# Fitting a nanobody to a DUF4258 protein

How does a binder grip a surface that offers exposed strand backbone, aromatic rings and charges of both signs? That is the problem at this site on a DUF4258 domain-containing protein from Pseudanabaena. All structures and binding outcomes here are computed predictions, not measurements.

Target sequence: MTLGKHEIKGITLKQIKPLPASTFEKLMVEAGYFRSGSAPTFQGRWFVYFVHSSFGRVEAVYSPDKKVVITAYHPD

Starting nanobody (VHH): EVQLVESGGGLVQAGGSLRLFCAASGFTVSDNYMAWLRQAPGKRREWVALIITGGNAYYADSVKDRFTISRDNAKNTVSLQMNSLKPEDTAIYFCARKALPGYDLWGQGTQVTVSS

Predicted structure:
């Protein structure tokens, strides 16, 4: 298994891109993350926010149509 | 030298309202995406609201329709109007400047306590 560019605590998705948003969200919920909302990026993509009680915040970047997760990371 | 300073926090009864202010110095708020985040006791910090350079606003699902982010470009401030407050809104509220990834400037935070 090859680690991707970013590590998200509680899941093992870093080596697969692009990833359908529905698949990513299922894995996030199964790992205990709560989706808290979304907002546009500087470049017409979307920030989608998640929080985990132990692992903290995740900031994901979705495609403009929100169907694909481009990247995700712990922002701090 | 850049800085964010929050103010306006306090104690309020459930159902009440409170307005937070964030004063920015060393940069222009209208040239940046500006955000509010909060950290409740025993919880991780979470995003609350974002105002983008064009002035449109975006909110976490838990506060949508109750909270309003706005800015005053003449005073170089960002505000958060919080209505219909609930005990679960109790948190330290932080103003932040959005970067990619995350945020590159934070205020010290202001405490909001909502009593039942």
């Amino acid at each position: 298994m090859t680690l991707g560019k970013h590590e998200i605590k509680g899941i093992t998705l870093k080596q697969i891109k692009p990833l359908p948003a529905s698949t990513f969200e299922k894995l996030m919920v199964e790992a205990g993350y709560f989706r808290s909302g979304s907002a546009p990026t500087f470049q017409g993509r979307w920030f989608v926010y998640f929080v985990h009680s132990s692992f903290g915040r995740v900031e994901a970047v979705y495609s403009p149509d929100k169907k694909v997760v481009i990247t995700a990371y712990h922002p701090d | 030298e850049v800085q964010l300073v929050e103010s306006g926090g306090g104690l309020v009864q459930a159902g009440g309202s409170l307005r937070l202010f964030c004063a920015a110095s060393g940069f222009t708020v209208s040239d940046n995406y500006m955000a509010w985040l909060r950290q409740a006791p025993g919880k991780r910090r979470e995003w609350v609201a974002l105002i983008i350079t064009g002035g449109n606003a975006y909110y976490a699902d838990s506060v949508k329709d109750r909270f309003t982010i706005s800015r005053d470009n003449a005073k170089n401030t960002v505000s958060l109007q919080m209505n219909s407050l609930k005990p679960e809104d109790t948190a330290i509220y932080f103003c932040a400047r959005k970067a990619l990834p995350g945020y590159d400037l934070w205020g010290q935070g202001t405490q909001v306590t909502v009593s039942s």

Numbering is sequential along each chain. Residues belong to the binder unless marked as the target's.

In the starting design, CDR1's Y33 lies against target T41 and F42, while CDR2's I52 and Y58 meet target P40. In CDR3, K98 forms a salt bridge with target E59.

## Step 1: L50K and P101R

Q: What do L50K in CDR2 and P101R in CDR3 do to the starting design?

A: By the model, it becomes far more likely to bind, and this variant is the running best. K50 hydrogen-bonds to target Y49, where leucine only grazed target A39 and P40. R101 keeps proline's contact with target Y73 and adds a hydrogen bond to target H6, although L100 loosens against target F47. Either long polar side chain could explain the gain.

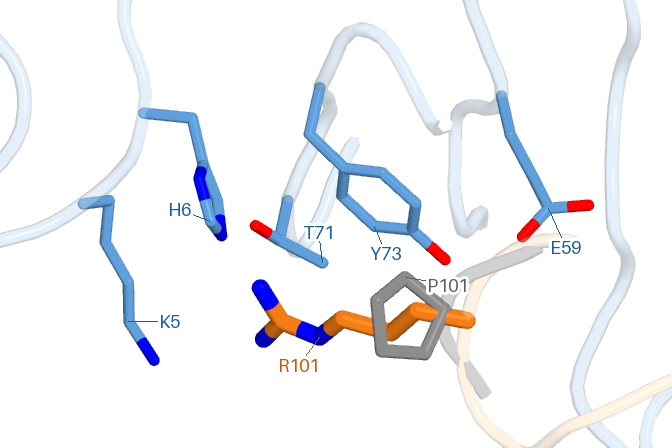
P101R near target H6 and Y73, with the old side chain gray, the new one orange and target residues blue. These views use one predicted model apiece and draw its polar contacts as dashes; the text goes by what most predictions agree on, which may be fewer bonds.

## Step 2: I52R and L100K

Q: What if I52R and L100K add positive charge to CDR2 and CDR3?

A: Binding is predicted to be far less likely. I52 rested on target P40, and L100 brushed target F47, E59 and Y73. The model cannot place the variant reliably, so its contacts are unknown.

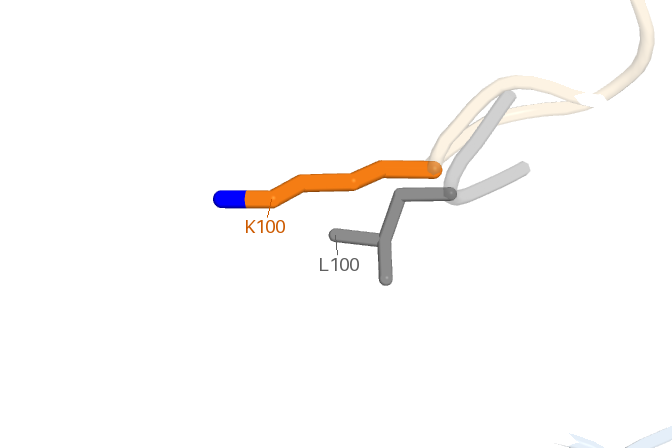
L100K overlaid on the earlier pose, with no target residue close enough to draw.

## Step 3: Y33N and G102K

Q: How does the running best take Y33N with G102K in CDR3?

A: The model rates it far less likely to bind, with no dependable pose. Asparagine removes the ring against target T41 and F42. Lysine may crowd the spot where G102's backbone hydrogen-bonds to target E59.

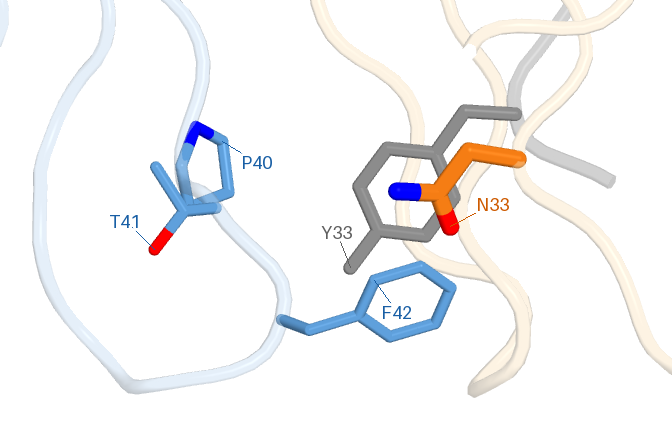
Y33N near target P40, T41 and F42.

## Step 4: R101V and G102Y

Q: What follows from R101V and G102Y, neighbors in CDR3?

A: The modelled chance of binding drops sharply, and the pose is uncertain. Valine cannot reproduce arginine's hydrogen bond to target H6, and tyrosine may be too bulky for glycine's place beside target E59.

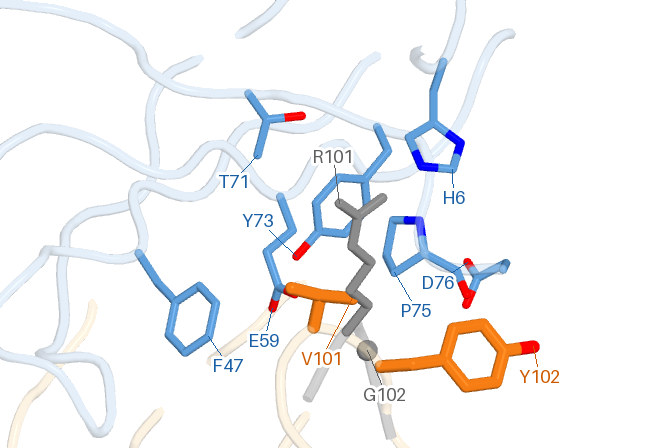
R101V and G102Y overlaid on the earlier pose, near target H6, E59 and Y73.

## Step 5: I52R, N56D and L100K

Q: What happens when N56D in CDR2 accompanies I52R and L100K?

A: This variant is predicted to be much less likely to bind than the running best. N56 has no steady target contact, and making it acidic does not restore the pose lost in step 2.

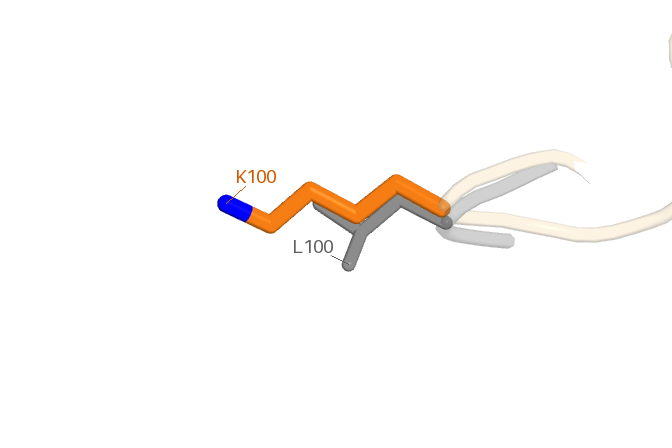
L100K overlaid on the earlier pose, with no target residue within drawing range.

## Step 6: Y33R and I52E

Q: How do the opposite charges of Y33R and I52E fare?

A: They make binding far less likely by the model, which finds no reliable placement. The original side chains cover target P40, T41 and F42, an uncharged stretch that offers neither newcomer a salt bridge.

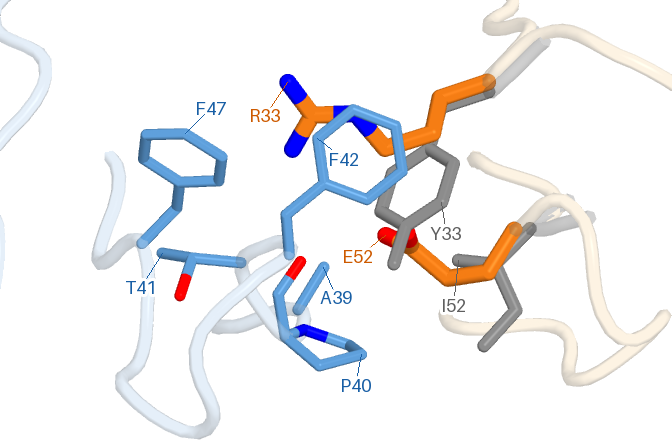
Y33R and I52E overlaid on the earlier pose, near target P40, T41 and F42.

## Step 7: R101Y and G102K

Q: What does CDR3 make of R101Y with G102K?

A: Predicted binding becomes much less likely, and no pose is trustworthy. The arginine reaching target H6 is gone, and lysine's possible attraction to target E59 apparently cannot compensate. Every variant replacing G102 loses, though each carries another mutation.

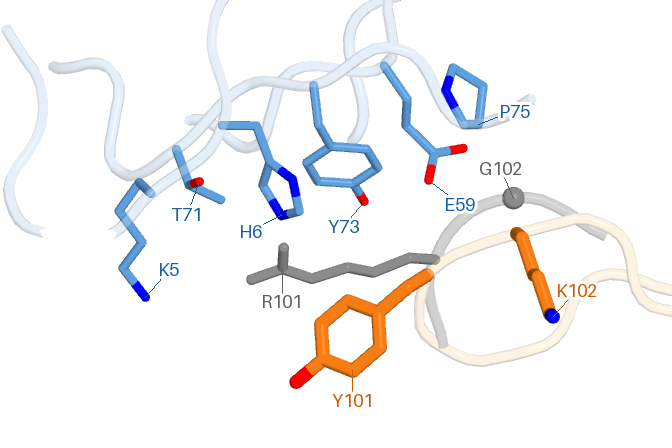
R101Y and G102K overlaid on the earlier pose, near target H6, E59 and Y73.

## Step 8: K50L, I52R and L100K

Q: What if K50L restores the original leucine alongside I52R and L100K?

A: The model finds this design more likely to bind, making it the running best. L50 gives up the hydrogen bond to target Y49. R52 rests on target P40 as isoleucine did, K100 makes only glancing contacts, and framework E46 newly meets target V51.

Only position 50 differs from step 2, so leucine beats lysine in this setting. Perhaps K50 and R52 crowd positive charge together.

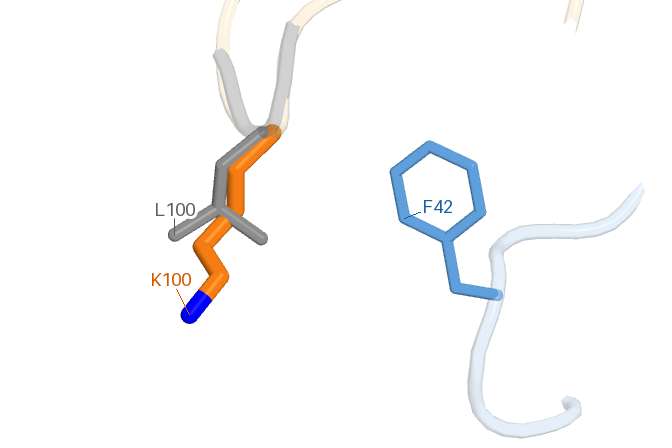
L100K near target F42.

## Step 9: Y33R, L50I and A99G

Q: How does the running best respond to Y33R, L50I and CDR3's A99G?

A: It is far less likely to bind, by the model, and its placement is unresolved. Arginine replaces the ring against target F42. L50 only skimmed the target and A99 had no steady contact, though changing them could alter loop shape.

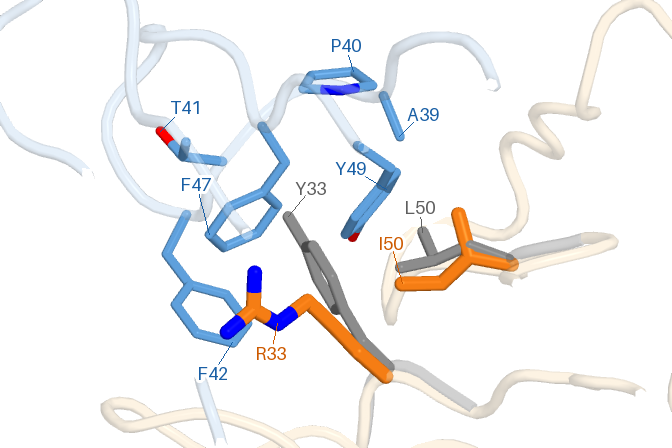
Y33R and L50I overlaid on the earlier pose, near target A39, F42 and Y49.

## Step 10: L50Y, R52F and Y58L

Q: What comes of reworking CDR2 with L50Y, R52F and Y58L?

A: The predicted likelihood of binding falls steeply, without a credible pose. Leucine lacks the flat face that Y58 lays on target A39 and P40, and new rings at 50 and 52 may not fit.

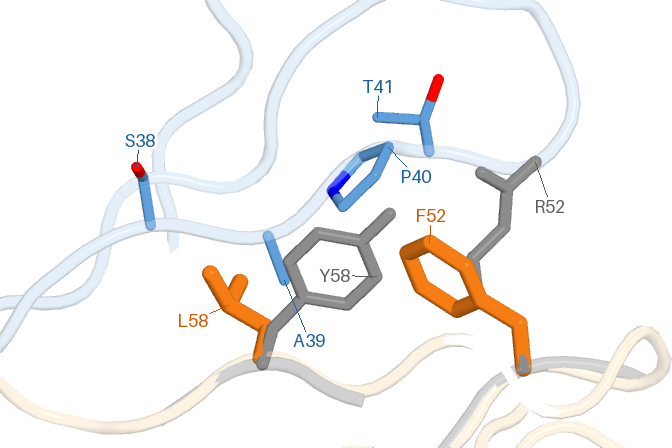
Y58L and R52F overlaid on the earlier pose, near target A39 and P40.

## Step 11: R52D, K100Y and R101Y

Q: What if R52D, K100Y and R101Y replace three basic residues?

A: The model makes binding far less likely and settles on no pose. Short, charged aspartate probably covers target P40 poorly. The tyrosines could in principle stack with target F47 or Y73, but nothing shows that they do.

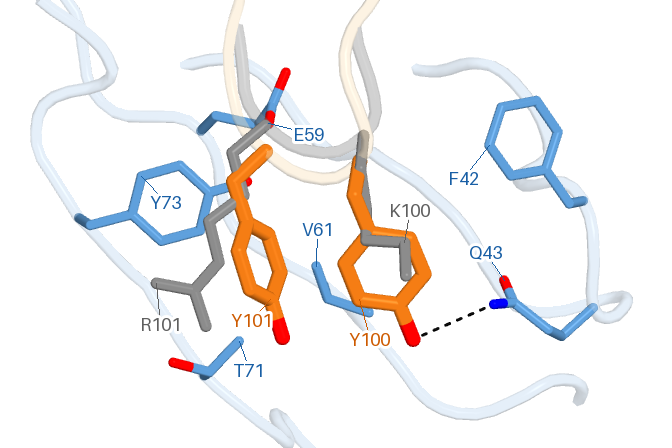
K100Y and R101Y near target F42, E59 and Y73.

## Step 12: Y58R and Y103R

Q: Where do Y58R and CDR3's Y103R leave the design?

A: They leave it much less likely to bind, by the model, with its pose in doubt. The ring on target A39 and P40 disappears. Y103 lightly touched target Y49 and R57, and the latter might repel an arginine.

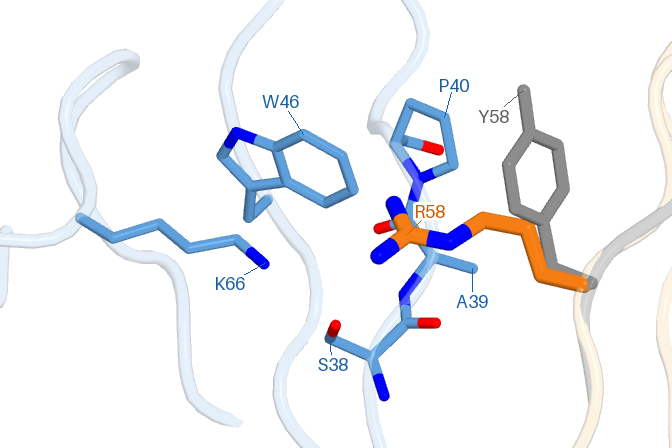
Y58R overlaid on the earlier pose, near target S38, A39 and P40.

## Step 13: Y33P and L50I

Q: What is the effect of Y33P with L50I?

A: Binding is far less likely in the prediction. P33 has no steady contact, whereas tyrosine met target F42, and I50 skims target A39 but no longer Y49. Framework R45 gains a backbone hydrogen bond to target R57, which seems too little to offset the missing ring.

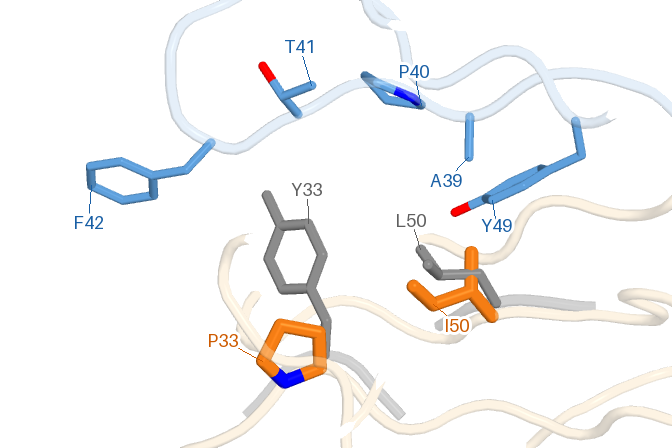
Y33P and L50I near target A39, F42 and Y49.

## Step 14: R52W and Y58V

Q: How do R52W and Y58V work together in CDR2?

A: The variant is modelled as far less likely to bind and cannot be positioned with confidence. Both original residues touch target P40. Valine may be too short to reach it, and tryptophan too bulky beside it.

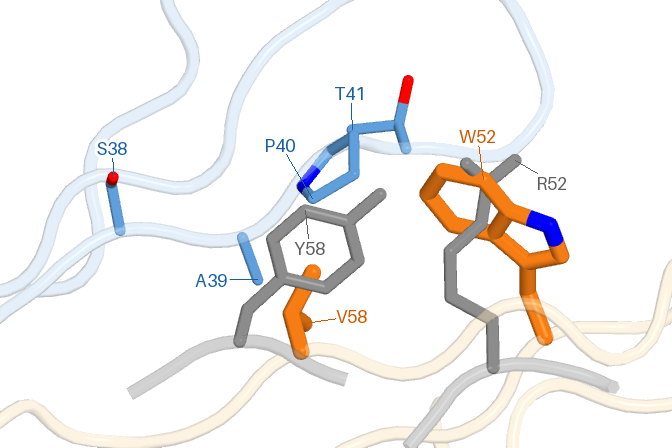
Y58V and R52W near target A39, P40 and T41.

## Step 15: Y33F and N56D

Q: What do Y33F and N56D bring?

A: They make the design more likely to bind, by the model, and it becomes the running best. F33 contacts target T41 as well as F42, suggesting that tyrosine's hydroxyl is dispensable. R101 regains its hydrogen bond to target H6, which had lapsed. D56, like asparagine, has no steady contact, so its share of the gain is unclear.

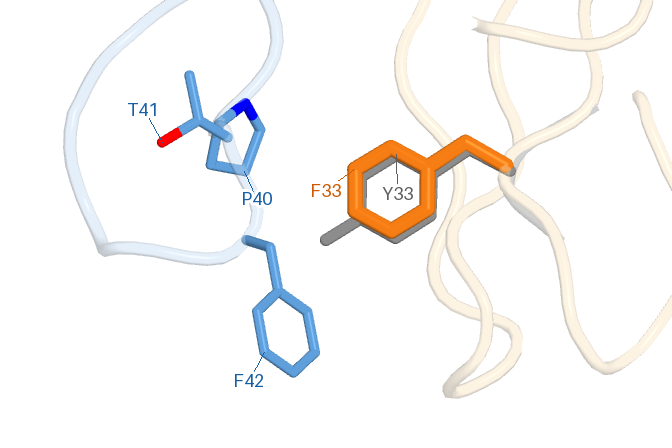
Y33F near target P40, T41 and F42.

## Step 16: F33I and R101M

Q: What results from the nonpolar pair F33I and R101M?

A: The model judges binding far less likely. I33 keeps target F42 but loses T41. M101 still lies against target H6 and Y73, without the hydrogen bond. R45's new backbone bond to target R57 apparently cannot make up for these losses.

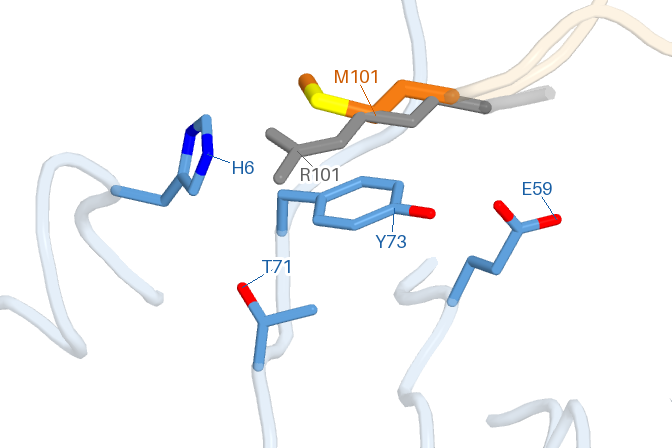
R101M near target H6 and Y73.

## What this target wants

The best design, from step 15, carries Y33F, I52R, N56D, L100K and P101R. It has a confidently modelled interface and is predicted to be far more likely to bind than the start.

Final sequence: EVQLVESGGGLVQAGGSLRLFCAASGFTVSDNFMAWLRQAPGKRREWVALIRTGGDAYYADSVKDRFTISRDNAKNTVSLQMNSLKPEDTAIYFCARKAKRGYDLWGQGTQVTVSS

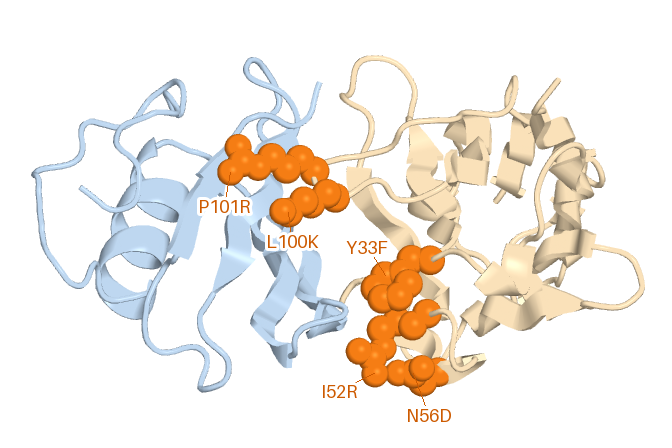
The final complex, with target pale blue, binder pale orange and side chains that differ from the start as orange spheres.

The predictions favor aromatic rings at 33 and 58, covering target A39 through F42. They favor R52, which rests on target P40 and hydrogen-bonds to the target T41 backbone, paired with leucine at 50. In CDR3, they favor R101 against target H6 and Y73, with glycine at 102 beside target E59.

Untested positions also carry the interface: K98 pairs with target E59, W47 covers target G37 through A39 and Y49, and D61 bonds backbone to backbone with target S36.

The predictions argue against removing either ring, enlarging G102, replacing R101 or combining K50 with R52 and K100. Because mutations come in groups, most single-position preferences remain inferences.